# Side-chain swaps in a minibinder against a Bradyrhizobium HEAT repeat domain-containing protein

Target sequence: MGKLNDADERVRCSALHTLACDRCKEGACKPEEGEVLPKAIRLLARDPDAHVRAMAIEVVGQFVHTNALAAAAVSAAQQDDENSTVRKKAGWYVPGGPIYRRTKPRLGTIGAEQSR

Starting binder: SPSSEELDEMINEILAEIHMKIHPEHGHVLFRFMELLDNKGYKGVTEKDLEEYLRKFRALSPELGDIFERFIEVHREKVQ

Here is the predicted structure of the unmutated complex.
Amino acid sequence: MGKLNDADERVRCSALHTLACDRCKEGACKPEEGEVLPKAIRLLARDPDAHVRAMAIEVVGQFVHTNALAAAAVSAAQQDDENSTVRKKAGWYVPGGPIYRRTKPRLGTIGAEQSR
Amino acid sequence: SPSSEELDEMINEILAEIHMKIHPEHGHVLFRFMELLDNKGYKGVTEKDLEEYLRKFRALSPELGDIFERFIEVHREKVQ
Repeated sequence: MGKLNDADERVRCSALHTLACDRCKEGACKPEEGEVLPKAIRLLARDPDAHVRAMAIEVVGQFVHTNALAAAAVSAAQQDDENSTVRKKAGWYVPGGPIYRRTKPRLGTIGAEQSR
Repeated sequence: SPSSEELDEMINEILAEIHMKIHPEHGHVLFRFMELLDNKGYKGVTEKDLEEYLRKFRALSPELGDIFERFIEVHREKVQ
């Protein structure tokens, strides 16, 4: 978590990558949404480095179906980010976007906890 | 034949597919390509640029190479 505030953009980017990557995770850490998401939103909105903001989208984008602040942050990035590639990537995660559509929970997906 | 808007959508879908399949440690390869597209525009991207990135994606996996070949075909239609 402190690595998300590191002065070196490569350290911040690597920390976001670890938080975003489902495939890298031998259960090393599954940080709580309440701890991770606000920091990722801040990085998406304010980080001076476009690659860090692009990686923050991957963390924030995991929550666009279930968290209104996450959805709003990605929508704001799509509309307002100064970097056109970051705007395009954010567009994948807003309603209608290709990743949003491919990750949209079906009732059964969200209801996995319910159907237990 | 696809409209200009339909080609843009196809391109967006292909880039998102690469993103979902590329190992995150290599995500910079896609990000750099997207920056190239934005900086040069579709018509400014050369066959040499496309061959360079085809090599890069193919080196990561044959699947990514195949997907990027589809990008090249759609790009060709977009710029004709």

All structures and binding effects here are computed, so however plausible, they remain unmeasured predictions.

## Round 1: I14L

Problem: Does I14L, in the binder's first helix, strengthen its predicted hold on the target?

Solution: No, predicted binding stays roughly where it is. Neither isoleucine nor leucine makes steady contact with the target, so reshaping this hydrophobic side chain seems to matter little. The starting design remains the parent, the best design so far and the base for the next swap.

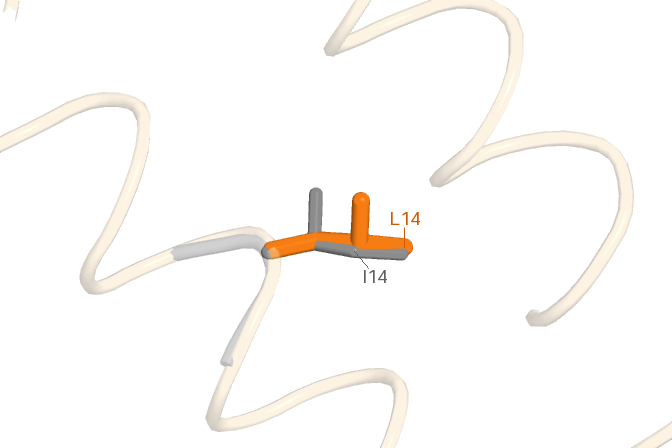
I14L, with no target residue close enough to draw; close-ups show old side chains in gray, new ones in orange and target residues in blue. Here and below, any dashes link polar atoms that lie close in one sampled model; a bond that most other predictions lack is treated as absent in the text.

## Round 2: N12Y, E13I and M34F

Problem: Would N12Y and E13I in helix 1, with M34F in helix 2, tighten or loosen the modelled grip?

Solution: Loosen it, and the swaps are dropped. In the parent, N12 hydrogen-bonds to target W92, E13 forms salt bridges with target R101 and R102, and M34 packs against target T85 and W92. The variant cannot be placed reliably. Isoleucine cannot pair with arginine's charge, and the new rings may crowd W92, but no single swap can be blamed.

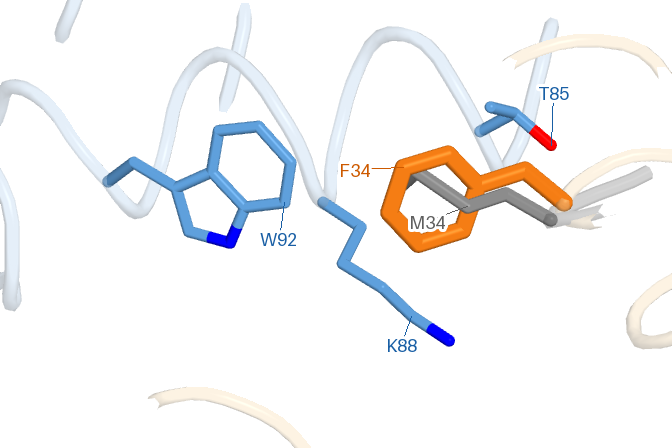
M34F near target T85, K88 and W92, with the variant laid onto the parent's pose.

## Round 3: E35Q

Problem: Indicate whether E35Q, in helix 2, raises, lowers or preserves predicted binding.

Solution: It preserves it. The glutamate only grazes target H51 and T85, while the neutral amide hydrogen-bonds to target N83 and T85. These bonds may merely replace bonds to water, which would explain the lack of gain. The parent stays.

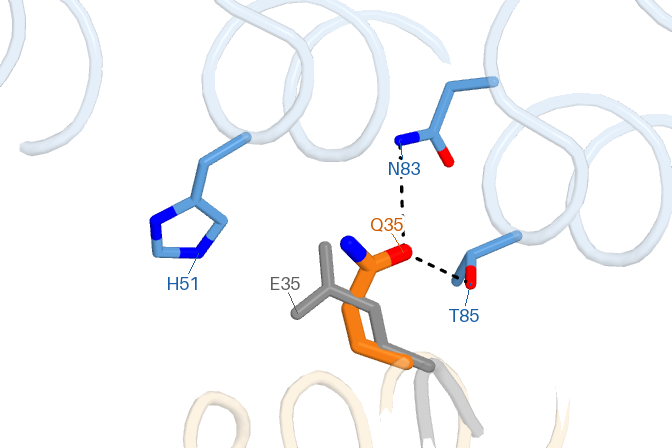
E35Q with target H51, N83 and T85.

## Round 4: E25G

Problem: Is the interaction likely to be reinforced by E25G, in the loop between helices 1 and 2?

Solution: No, it is likely left as is. Binder E25 makes a backbone hydrogen bond with target H17, which glycine merely brushes. Neither that bond nor the acidic side chain appears essential. The swap is not kept.

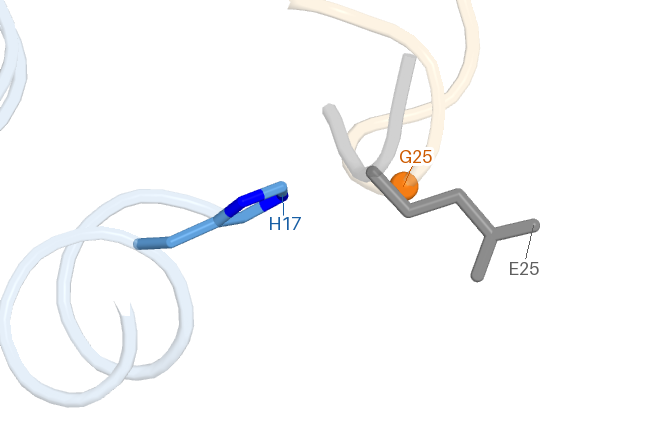
E25G with target H17.

## Round 5: P24N

Problem: If P24N is introduced in the same loop, does predicted binding go down?

Solution: No, it holds steady. The proline rests against target C21. Asparagine keeps that contact and also packs against and hydrogen-bonds to target H17. The extra contact may be offset by losing proline's rigidity. The parent is unchanged.

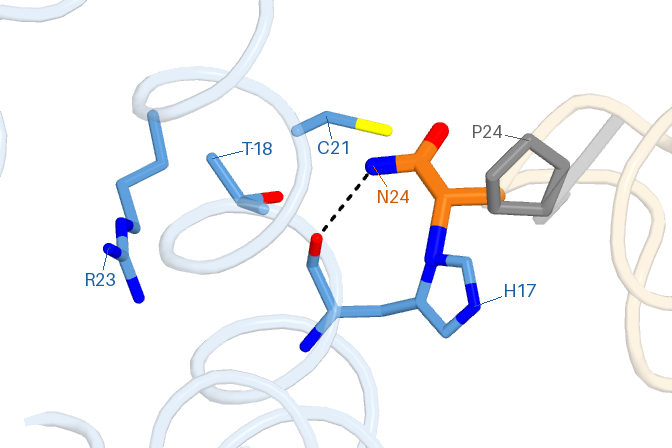
P24N with target H17, T18, C21 and R23.

## Round 6: E13Q, H19F and M20G

Problem: Would you expect E13Q, H19F and M20G, all in helix 1, to loosen the binder's hold?

Solution: Yes, the predicted hold loosens, so the parent stays. Binder E13 pairs with target R101 and R102. Binder H19 lies against target E58, W92 and I99 and hydrogen-bonds to Y93, while binder M20 leans on target I99 and R102. No dependable pose emerges for the variant. It loses a charge, a hydrogen-bonding ring and a hydrophobic side chain at once, and any of these could matter.

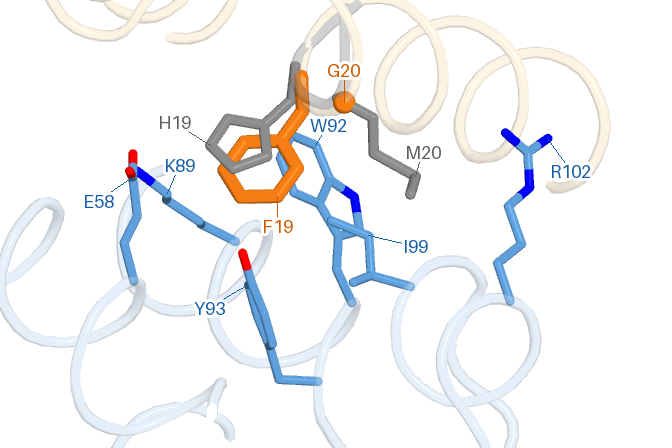
H19F and M20G near target E58, K89, W92, Y93, I99 and R102, with the variant laid onto the parent's pose.

## Round 7: E25D

Problem: Does the loop swap E25D strengthen the predicted hold?

Solution: No, it stays about the same. Aspartate retains the backbone hydrogen bond with target H17, which plausibly does not depend on side-chain length. The parent keeps its glutamate.

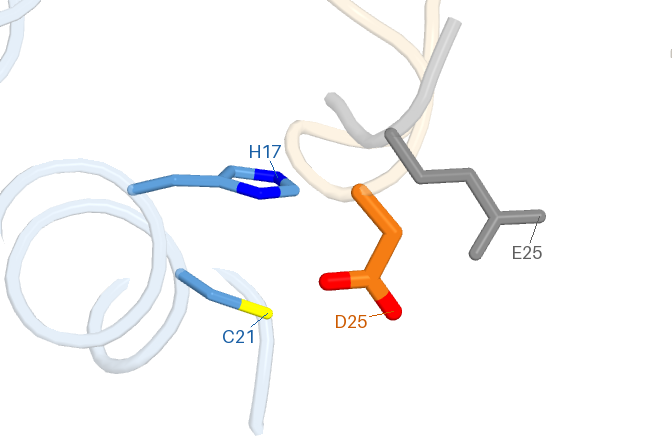
E25D with target H17 and C21.

## Round 8: S3T

Problem: Would S3T, near the binder's N-terminus, tighten or loosen the modelled grip?

Solution: Neither, likely. Serine and threonine both lack lasting contact with the target, so the added methyl group has no evident partner. The swap is set aside.

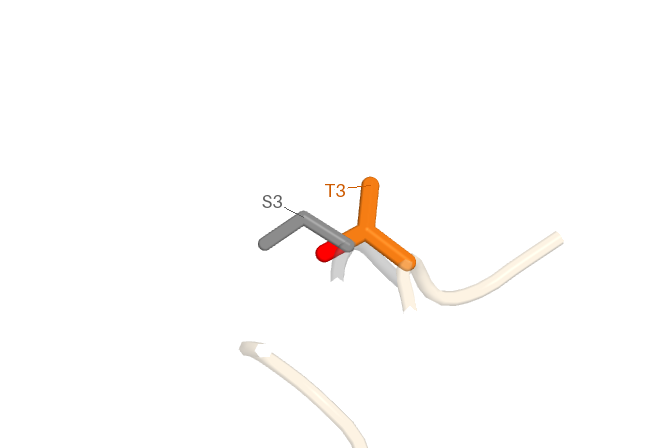
S3T, with no target residue near enough to draw.

## Round 9: H23V

Problem: Indicate whether H23V, in the loop after helix 1, raises, lowers or preserves predicted binding.

Solution: It preserves it. Neither the polar ring nor the small hydrophobic valine engages the target consistently, which suggests that this position contributes little. The parent stands.

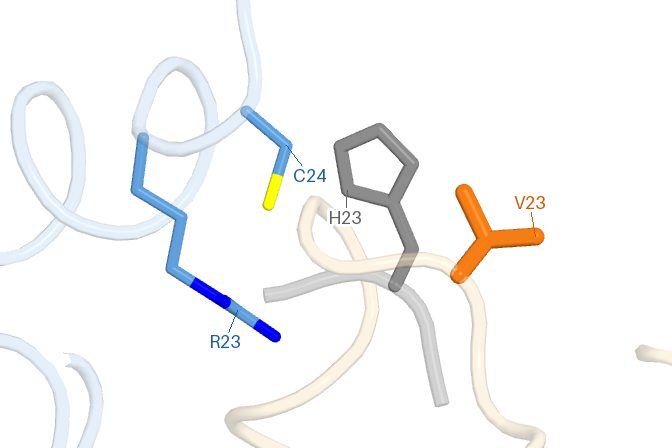
H23V with target R23 and C24.

## Round 10: L30K

Problem: Is the interaction likely to be reinforced by L30K, in helix 2?

Solution: No, it is likely undermined, and the leucine stays. Binder L30 only lightly touches target W92, yet with lysine the model finds no convincing placement. So small a contact hardly explains the result. A charge may be costly to bury near target W92 and K89, or leucine may support the binder's own fold.

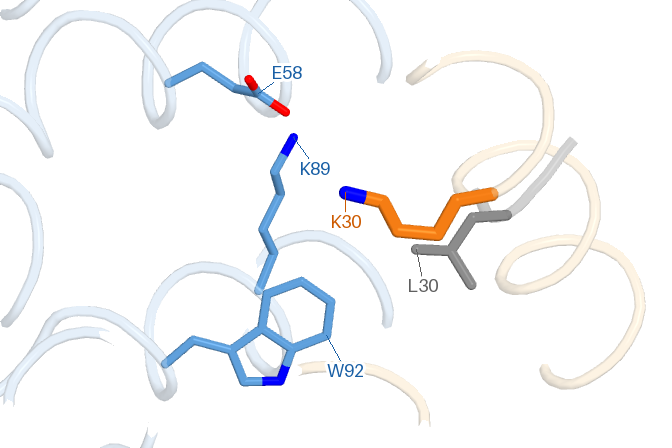
L30K with target E58, K89 and W92.

## Round 11: E9K

Problem: If E9K is introduced in helix 1, does predicted binding go down?

Solution: No, it holds steady. Neither side chain keeps up a contact with the target, so even a charge reversal appears to be tolerated here. The parent is retained.

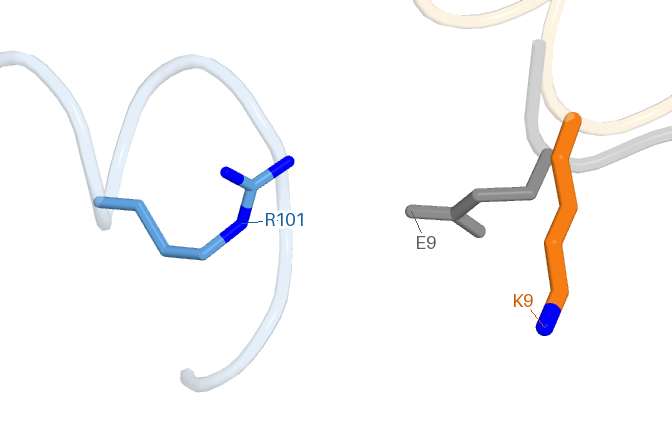
E9K with target R101.

## Round 12: A16G, P24L and F31H

Problem: Would you expect A16G in helix 1, P24L in the loop and F31H in helix 2 to loosen the hold?

Solution: Yes, it loosens in the prediction, and none is kept. In the parent, A16 nestles against target W92, P98 and I99, P24 meets target C21, and F31 covers target H51, A54 and T85. The variant's position on the target is uncertain. Glycine removes a methyl group and tends to destabilize helices, leucine frees the loop, and histidine is more polar than phenylalanine. Their separate effects are unknown.

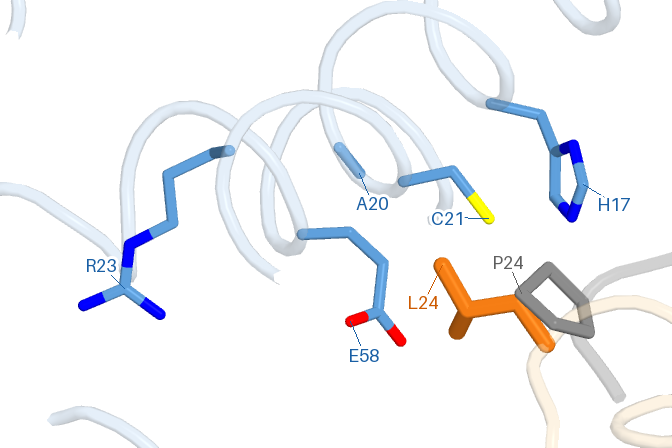
P24L with target H17, A20, C21, R23 and E58.

## Round 13: E25I

Problem: Does the loop swap E25I strengthen the predicted hold?

Solution: No, it remains roughly as it is. Isoleucine keeps the backbone hydrogen bond with target H17 and adds packing against that residue. The added hydrophobic contact is apparently too peripheral to count. The parent carries on.

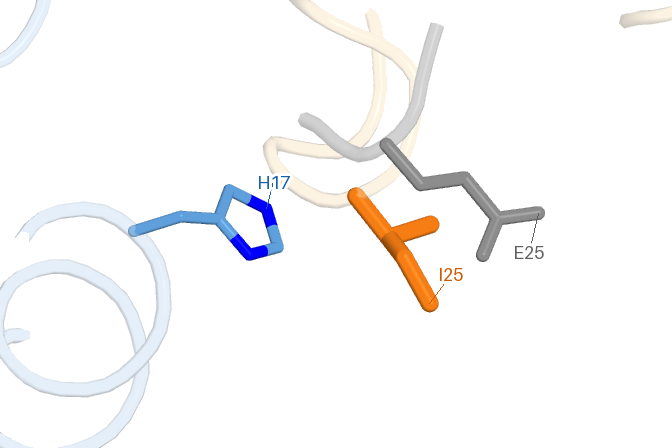
E25I with target H17.

## Round 14: E25R

Problem: Would E25R, at the same loop position, tighten or loosen the modelled grip?

Solution: Neither, likely, so the parent stays. The backbone bond with target H17 gives way to a glancing touch. Glycine, aspartate, isoleucine and arginine all perform about like glutamate, suggesting indifference to size and charge here.

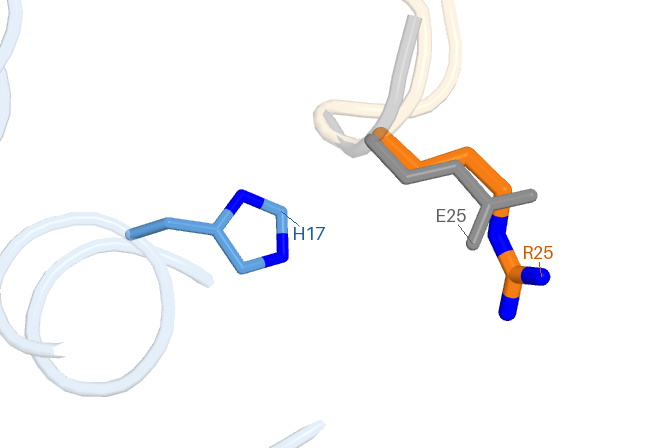
E25R with target H17.

## Round 15: N12D, H19N and M20L

Problem: Indicate whether N12D, H19N and M20L, together in helix 1, raise, lower or preserve predicted binding.

Solution: They raise it greatly, and this variant becomes the parent. Binder D12 keeps the hydrogen bond to target W92, and binder L20 packs against target I99 and R102 as methionine does. Binder N19 retains histidine's bond to target Y93 and its packing on W92 and I99, while adding hydrogen bonds to target E58 and K89. A compact amide that both donates and accepts hydrogen bonds plausibly suits this mix of acid, base and hydroxyl.

Elsewhere, binder P24 gains packing on target A20 and binder E25 on target H17, while binder D38 loses a hydrogen bond to target T85. The credit belongs to the swaps as a set, since none is tested alone.

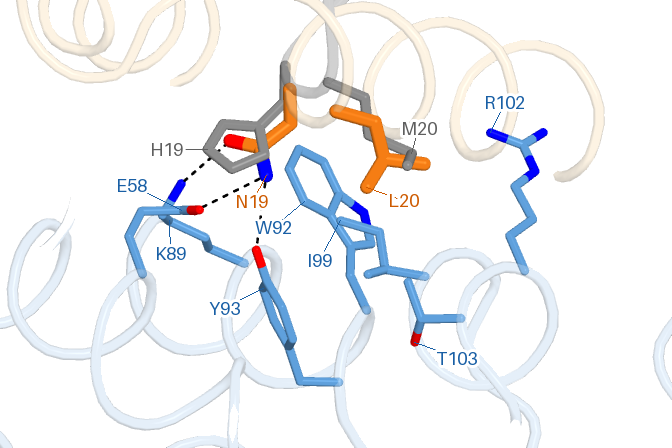
H19N and M20L with target E58, K89, W92, Y93, I99, R102 and T103.

## Round 16: L20G

Problem: Is the interaction likely to be reinforced by L20G, in helix 1?

Solution: No, it is likely badly undermined. Leucine packs against target I99 and R102, and without it the binder has no trustworthy pose. Glycine probably both uncovers that surface and weakens the helix, which may also bear on M20G in round 6. The leucine stays.

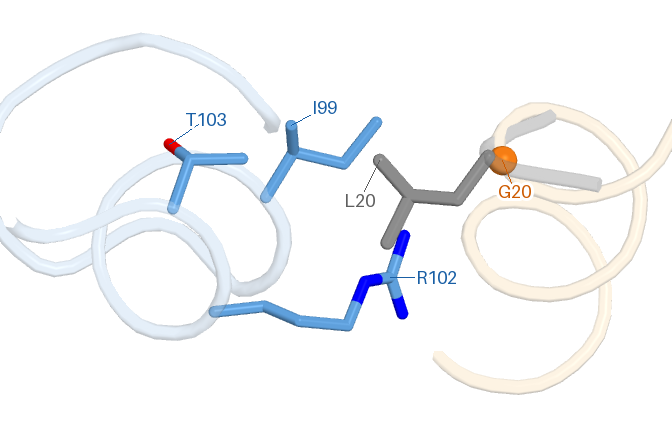
L20G with target I99, R102 and T103.

## Round 17: L15Q

Problem: If L15Q is introduced in helix 1, does predicted binding go down?

Solution: Yes, it drops steeply, and the swap is discarded. Glutamine still lies against target W92, as leucine does, but the binder shifts. Binder E13 loses its salt bridge to target R101, binder P24 leaves target A20, and binder E25 loses its backbone bond with target H17. A hydrophobic partner for the tryptophan seems to keep distant contacts aligned in a way that a polar amide does not.

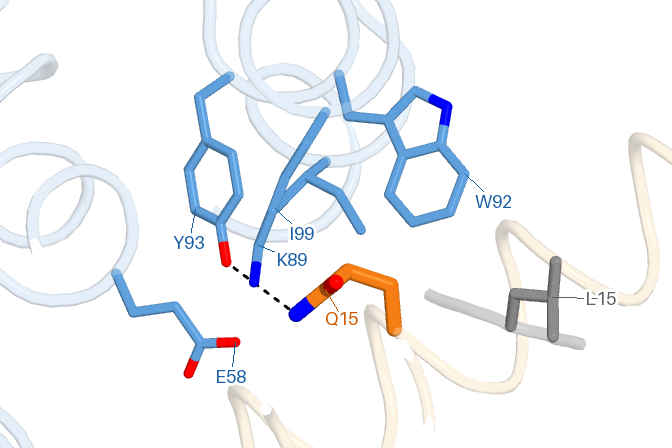
L15Q with target E58, K89, W92, Y93 and I99, with the old binder laid onto the new pose.

## Round 18: G27Q

Problem: Would you expect G27Q, in helix 2, to loosen the hold?

Solution: No, it tightens the predicted hold, and the variant becomes the parent. Glycine has no stable contact with the target, whereas glutamine packs against target M55 and E58 and hydrogen-bonds to K89. Binder P24 also gains packing on target H17, and binder M34 on target K89. Glutamine appears to fill unused space with a suitable polar tip, and may also steady the helix.

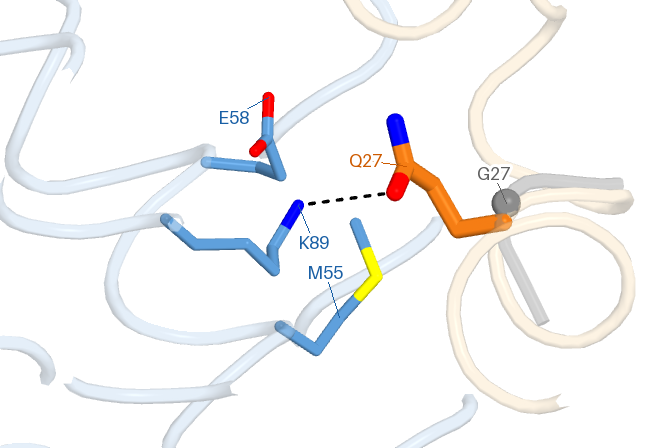
G27Q with target M55, E58 and K89.

## Round 19: N19W

Problem: Does N19W, in helix 1, strengthen the predicted hold?

Solution: No, predicted binding gets much weaker, so the parent stays. Asparagine hydrogen-bonds to target E58, K89 and Y93 and sits against W92 and I99. The tryptophan variant does not settle convincingly on the target. Its large ring probably crowds the site and cannot reproduce that network, consistent with the poorer showing of the variant carrying H19F.

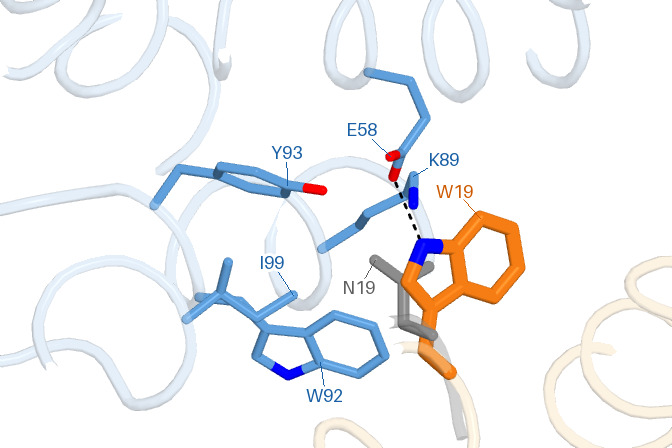
N19W with target E58, K89, W92, Y93 and I99.

## The best design and what the target wants

The best design comes from round 18 and carries N12D, H19N, M20L and G27Q. It is predicted to bind far better than the start, with a confidently modelled interface.

Final binder: SPSSEELDEMIDEILAEINLKIHPEHQHVLFRFMELLDNKGYKGVTEKDLEEYLRKFRALSPELGDIFERFIEVHREKVQ

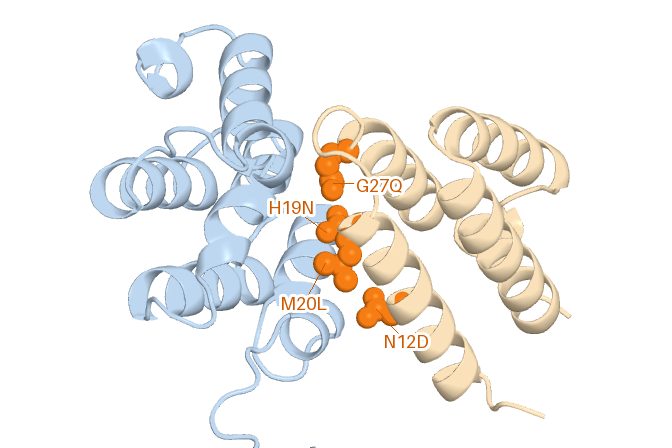
The final complex, with the target in pale blue, the binder in pale orange and side chains that differ from the start as orange spheres.

The predictions favor hydrophobic packing around target W92, supplied by binder L15, A16, L30 and M34, with binder L20 covering target I99 and R102. Beside this patch, they favor amides: a compact one at binder position 19 for target E58, K89 and Y93, and a longer one at 27 reaching target M55, E58 and K89. Single swaps support the choices at 15, 19, 20, 27 and 30.

Other preferences rest on modelled contacts and combined swaps. In the final design, binder D12 forms a salt bridge with target K88 and binder E13 with target R101 and R102, suggesting acids at both positions. Binder F31 provides a hydrophobic ring against target A50, H51, A54 and T85.

Binder positions 3, 9, 14, 23, 25 and 35 tolerate the swaps tried, as 24 does asparagine, and extra contacts there bring no clear predicted gain. The predictions argue against a polar side chain at 15, a bulky aromatic at 19, glycine at 20 and a positive charge at 30.